Engineer: The target is an archaeal VapC9 PIN-like domain-containing protein, with this sequence: MYVIVDTSSMLFAMESRKSAIDTVELKYPGKGILISKGVIKELSGIGSGKGKRAATARSCLEILKLKNVKVDSNTGNVDRWILSRAGESDIYCVITNDTELFNRLRFKNIAVFKLSRNGILK

The starting binder is a nanobody: QLQLVESGGGLVQAGGSLRLSCTASGSTESMGWFRQGPGKEREFVASIEVRSGKKYYVDSVKGRFTISRDNAKNTLYLQMNSLKSEDTAVYYCAAEPPNSPDYELHWGKGTRVTVSS

Predicted starting complex, target first:
């Protein structure tokens, strides 16, 4: 079983100097973590800029290098991929801090949660 | 383009009941309700799959709210019973049209529900 993590949740956690990957691993021991290759592209694009958000994105990329995360080859739109992929039987839930994506997933009755500073919220 | 028109909002006292309606101008795969309270993000309330009739609710409204649909009128309903002050919000009808590759939700303009203590 896999937990899908998106760009928004990674950036949200890193704003408090925390790893979304570590948070998910602690909450869901024994589950794999799945991202789209599009997440890496989004983080790289943000990280090529200047300022705090760019530095945050680069830190997320460093965490992804250190962690055993499964990467789907999809390089297209991440939200579209999540909406189609999350309905498959090997997906346990989705983690996102993007309210529009969260609402679309809830409407489809897909298990979805937002990250908080101290844990995962519904 | 799919059009959604809500009605039935209003002022009601706590413990009271209200029924919301939403008429769709075309075919839908699923229909449902979201709400946005003062200073809050829009949140899911309930949805129904048009063909299967399966219904889904947020936990805070289970046992109090009932979603239903009249297929002949292409109209969605939300029966809201045992209303609480925290149910005060603008309620939005939402629908997913059939064969939507992006799973895009179409939205109504909303109807205001105010629950007074």
């Amino acid at each position: 079983m896999y937990v899908i993590v998106d760009t928004s949740s990674m950036l949200f956690a890193m704003e408090s100097r925390k790893s979304a990957i570590d948070t998910v691993e602690l909450k869901y021991p024994g589950k794999g973590i799945l991202i789209s290759k599009g997440v890496i592209k989004e983080l790289s694009g943000i990280g090529s800029g200047k300022g705090k958000r760019a530095a945050t994105a680069r830190s997320c990329l460093e965490i992804l290098k250190l962690k055993n995360v499964k990467v789907d080859s999809n390089t297209g739109n991440v939200d579209r991929w999540i909406l189609s992929r999350a309905g498959e039987s090997d997906i346990y839930c989705v983690i996102t801090n993007d309210t529009e994506l969260f609402n679309r997933l809830r409407f489809k009755n897909i298990a979805v949660f937002k990250l908080s500073r101290n844990g995962i919220l519904k | 383009q799919l059009q959604l028109v809500e009605s039935g909002g209003g002022l009601v006292q706590a413990g009271g009941s209200l029924r919301l309606s939403c008429t769709a101008s075309g075919s839908t795969e699923s229909m449902g309700w979201f709400r946005q309270g003062p200073g809050k993000e829009r949140e899911f309330v309930a949805s129904i799959e048009v063909r299967s009739g399966k219904k889904y609710y947020v936990d805070s409204v289970k046992g109090r709210f009932t979603i239903s649909r009249d297929n002949a009128k292409n109209t969605l309903y939300l029966q809201m019973n045992s209303l609480k002050s925290e149910d005060t919000a603008v309620y939005y009808c939402a629908a997913e049209p059939p064969n939507s590759p992006d799973y895009e939700l179409h939205w109504g303009k909303g109807t205001r529900v105010t629950v007074s203590s």

How does it sit?

Analyst: The structures and effects here all come from computation, with no experiment behind them. Numbering runs sequentially along each chain, without an antibody scheme. Binder residues S30, F34, F44, S47, A94 and L105 gather around F107, on a target helix. Binder Y103 lies against target L83, S84 and K108, and binder Y56 against target N109. The binder's E41, D59 and D102 form salt bridges with target K114, K122 and R80, respectively.

Engineer: The first candidate is Y103W+L105D. Binder Y103 has the contacts you describe, and L105 rests on target R104 and F107. What happens?

Analyst: The pair is predicted to impair binding severely, and no reliable pose emerges. A charge against the F107 ring may be costly, but the two replacements cannot be separated. The starting design remains the baseline.

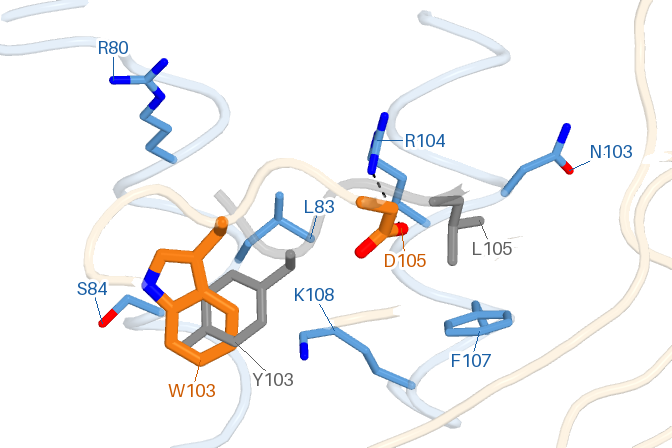
Y103W+L105D near target L83, R104, F107 and K108, with old side chains gray, new ones orange and target residues blue. Each close-up shows one of several predicted models, with close polar atoms joined by dashes; the text follows the consensus of the predictions, so the two can differ.

Engineer: What about Y103G, removing the ring that lies on target L83, S84 and K108?

Analyst: Predicted affinity is higher, so this becomes the baseline. Glycine only grazes target L83, R104 and K108. Binder E96 gains a salt bridge with K108, while binder E41 loses its hydrogen bond to target T99. Removing the ring may let the lysine reach E96.

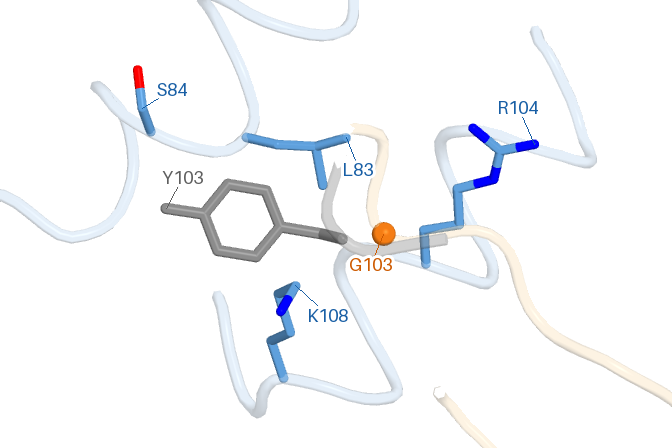
Y103G with target L83, S84, R104 and K108.

Engineer: And G103W, putting tryptophan where glycine makes those light contacts?

Analyst: It is expected to hurt badly, so glycine stays. Tryptophan meets target L83 and K108, and its backbone hydrogen-bonds to target R104. Those contacts don't explain the loss, though a large ring may fit poorly among this baseline's neighboring side chains.

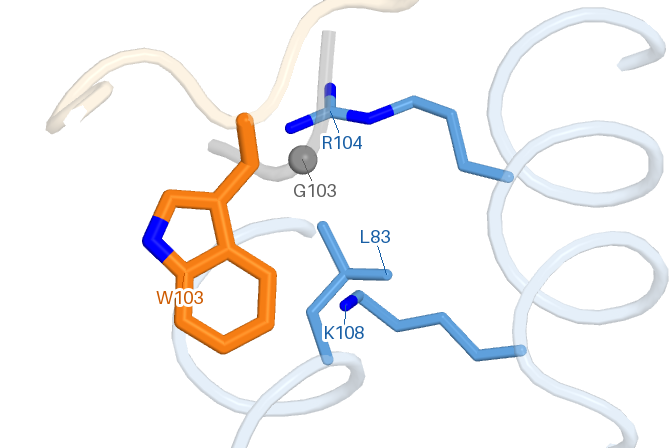
G103W with target L83, R104 and K108.

Engineer: Binder A94 sits against target F107. What does A94D do?

Analyst: Predicted affinity is far lower, with no dependable pose, and alanine stays. Burying a carboxylate against phenylalanine probably strips away its water without supplying a polar partner.

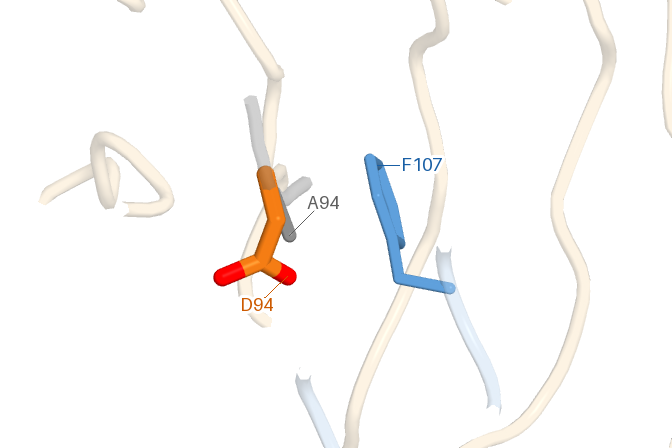
A94D with target F107.

Engineer: Next is E49R+E96V. Binder E49 has no stable contact, and E96 pairs with target K108.

Analyst: This candidate is predicted to improve binding and becomes the baseline. R49 brushes K108, and V96 trades the salt bridge for packing on target F107, which binder S30 stops packing against. Valine's nonpolar surface may suit the ring, and losing two negative charges may also matter, but neither replacement can be credited alone.

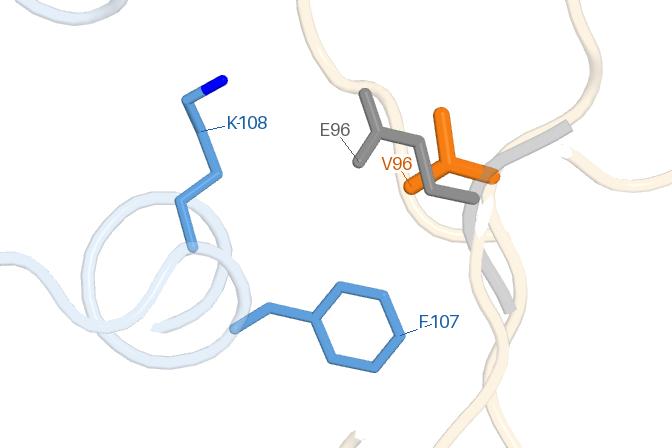
E96V with target F107 and K108.

Engineer: Binder E104 leans on target R104. How does E104G fare?

Analyst: It is expected to hurt, so glutamate stays. Glycine hardly reaches the arginine. Lost packing, lost charge attraction or a looser loop could each contribute.

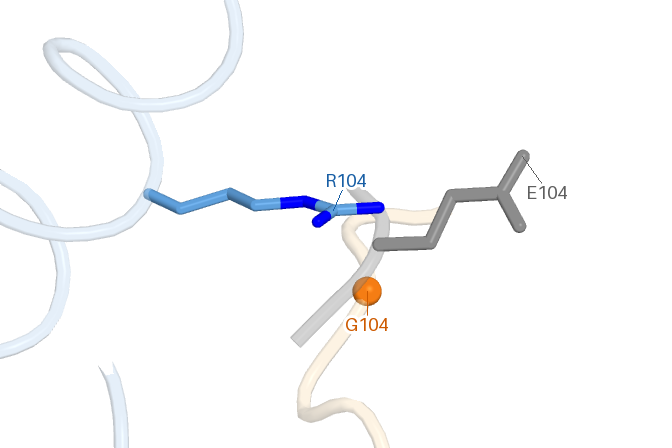
Binder E104G with target R104.

Engineer: What about E29S, where the binder's glutamate has no lasting target contact?

Analyst: Predicted affinity is about the same, and the baseline stands. Serine finds no partner either, which probably explains the indifference.

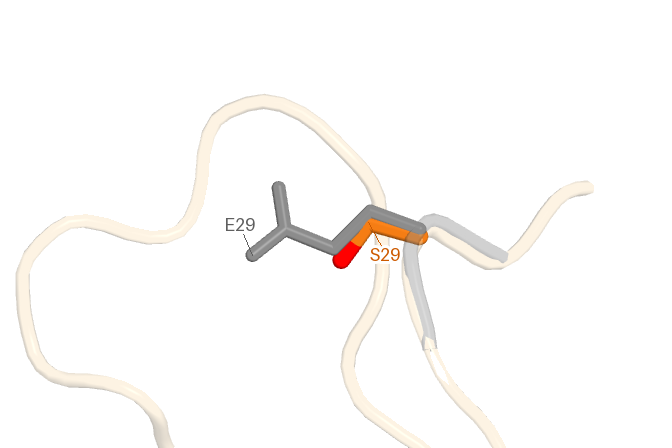
E29S, with no target residue near enough to draw.

Engineer: Binder Y56 rests against target N109. And Y56A?

Analyst: That is predicted to impair binding, so tyrosine is kept. Alanine still touches N109, but a methyl group presumably covers less of this target loop than a ring does.

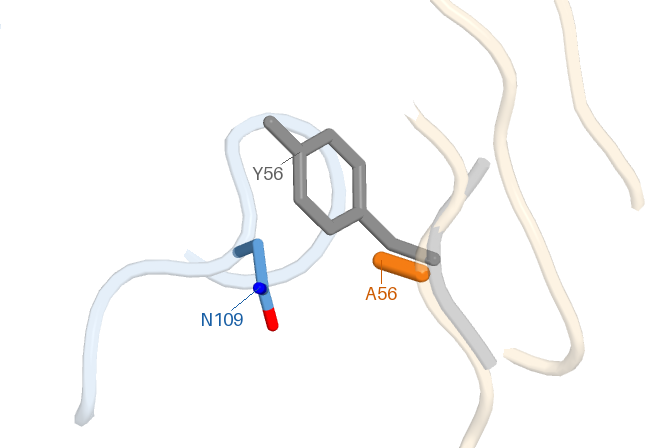
Y56A with target N109.

Engineer: Binder L105 now contacts target N103, R104 and F107. What follows from L105P?

Analyst: Predicted affinity is much lower, and leucine stays. Without a trustworthy pose, the new contacts are unknown. Proline has less nonpolar reach and restricts the backbone, and either could unsettle the fit against the helix.

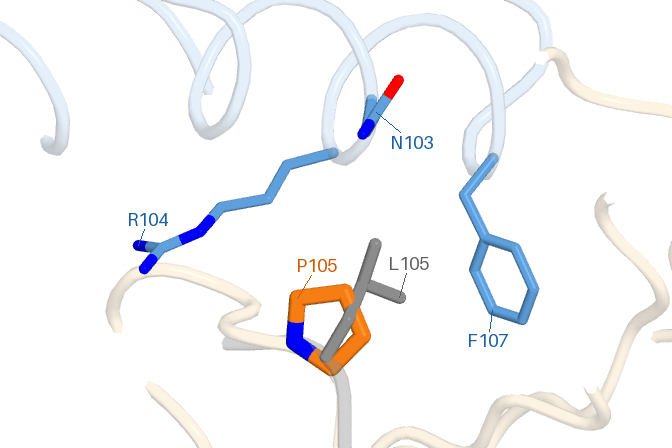
L105P laid onto the earlier design's pose, with target N103, R104 and F107.

Engineer: Binder S100 makes no consistent contact. What about S100N?

Analyst: Binding is expected to be essentially unchanged, so serine remains. Asparagine also stays clear of the target, apparently leaving its amide nothing to engage.

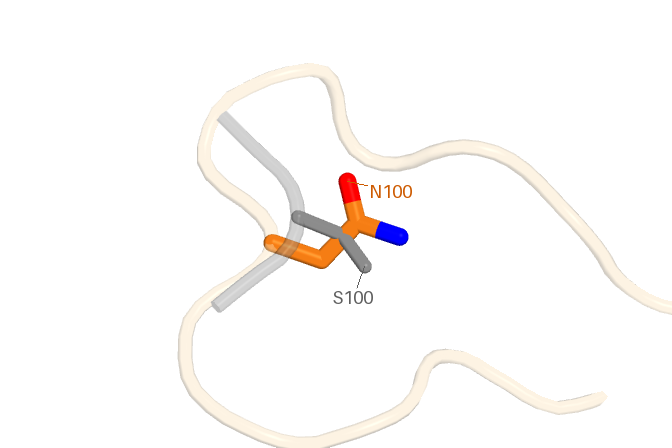
S100N, with no target residue close enough to show.

Engineer: Consider G32D+D102S. Binder G32 grazes target F107, while D102 has a salt bridge with target R80 and a backbone hydrogen bond to target R104.

Analyst: Together they are expected to hurt greatly, and neither is kept. No convincing pose results. Aspartate may crowd F107 with a charge, and serine cannot form the salt bridge, but their shares of the damage are unknown.

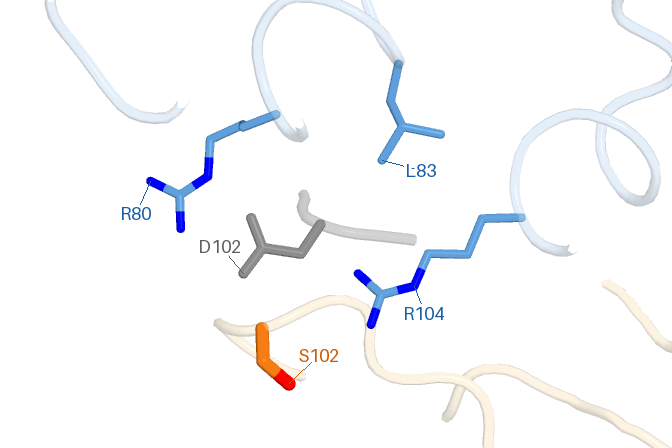
D102S laid onto the earlier design's pose, with target R80, L83 and R104.

Engineer: Binder S30 now only skims target F107. What does S30A do?

Analyst: Predicted affinity hardly moves, so serine stays. Alanine does pack against F107, but seemingly adds too little to matter.

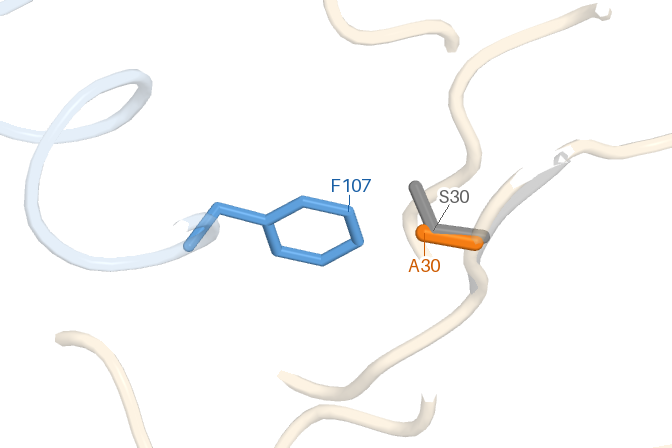
S30A with target F107.

Engineer: And M31Q? That binder methionine also touches target F107 lightly.

Analyst: It is predicted to leave binding much as it is, and the baseline holds. Glutamine makes the same faint contact, suggesting that neither side chain contributes much there.

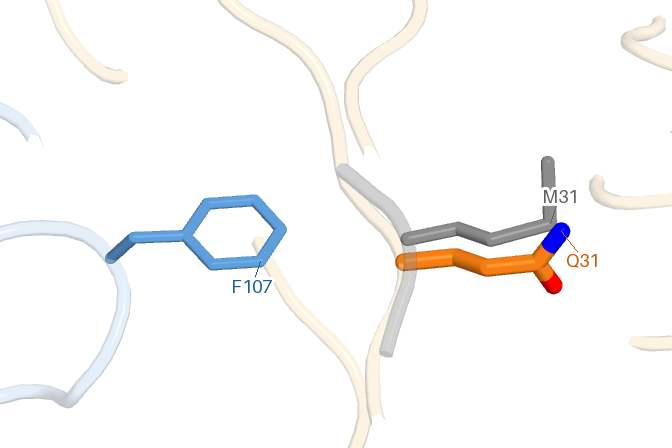
M31Q with target F107.

Engineer: Binder G103 now just brushes target R104. How does G103W fare on this baseline?

Analyst: It is expected to help, and it is carried forward. Tryptophan packs against target L83, F107 and K108, and binder S30 regains its packing on F107. The earlier G103W candidate differs only in lacking E49R+E96V, so that pair reverses the effect. Perhaps, with the E96 salt bridge gone and valine alongside, the indole can settle onto F107.

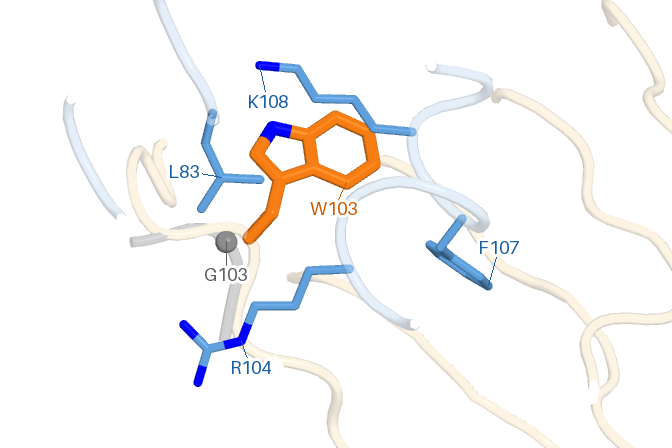
G103W with target L83, R104, F107 and K108.

Engineer: Binder V96 lies against target F107. What about V96L?

Analyst: It is predicted to impair binding sharply, so valine stays. Leucine contacts target K108 instead, binder W103 loses F107, and binder E104 loses target R104. The longer side chain probably pushes its neighbors out of place.

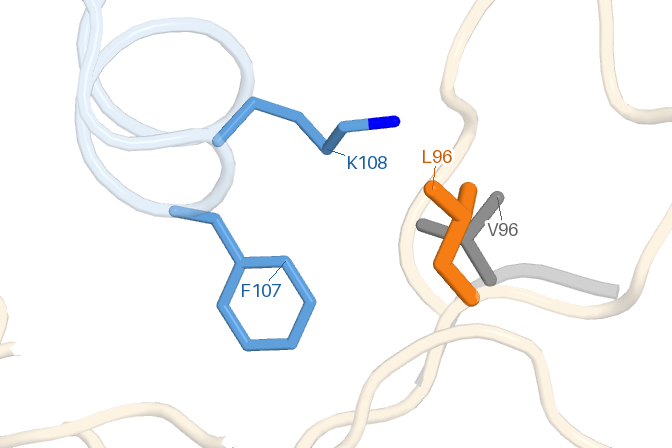
V96L with target F107 and K108.

Engineer: Binder R49 now hydrogen-bonds to the backbone of target F107 and K108, and lies along K108. What happens with R49N?

Analyst: Predicted affinity is lower, and arginine is retained. Asparagine holds no steady contact, probably because it is too short to reach the backbone at the helix's end.

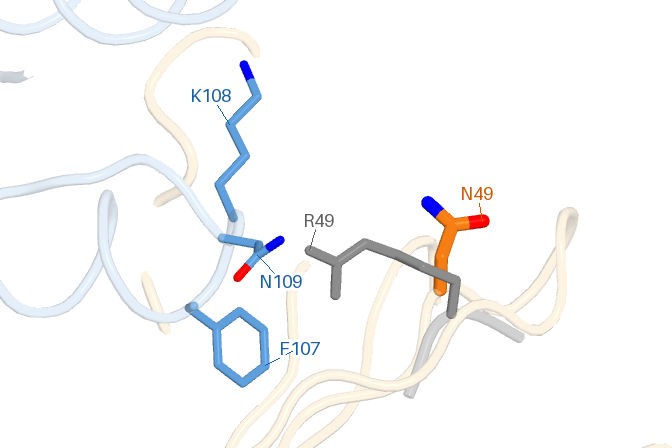
R49N with target F107, K108 and N109.

Engineer: Which design is best overall?

Analyst: The one carrying E49R+E96V+Y103W relative to the start. Its predicted affinity is far higher, and its interface is modelled with confidence. Its sequence is: QLQLVESGGGLVQAGGSLRLSCTASGSTESMGWFRQGPGKEREFVASIRVRSGKKYYVDSVKGRFTISRDNAKNTLYLQMNSLKSEDTAVYYCAAVPPNSPDWELHWGKGTRVTVSS

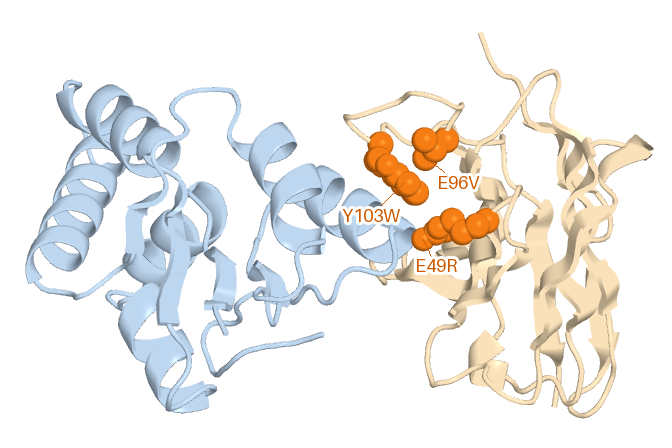
The final complex, with the target pale blue, the binder pale orange and side chains that differ from the start as orange spheres.

Engineer: So what does this target want from a binder?

Analyst: The predictions favor a snug, largely nonpolar pocket around target F107, lined by binder F34, F44, A94, V96, W103 and L105. That means a small residue at 94, valine over leucine at 96, leucine at 105, and tryptophan at 103 provided R49 and V96 accompany it. Around the pocket, they favor a long hydrogen-bond donor at 49, an aromatic ring at 56 against target N109, and glutamate at 104 beside target R104. Binder E41 and D102 keep salt bridges to target K114 and R80, though neither is tested alone. The predictions disfavor trimming the side chains at 49, 56 or 104, and above all a negative charge at 94, extra length at 96 or proline at 105.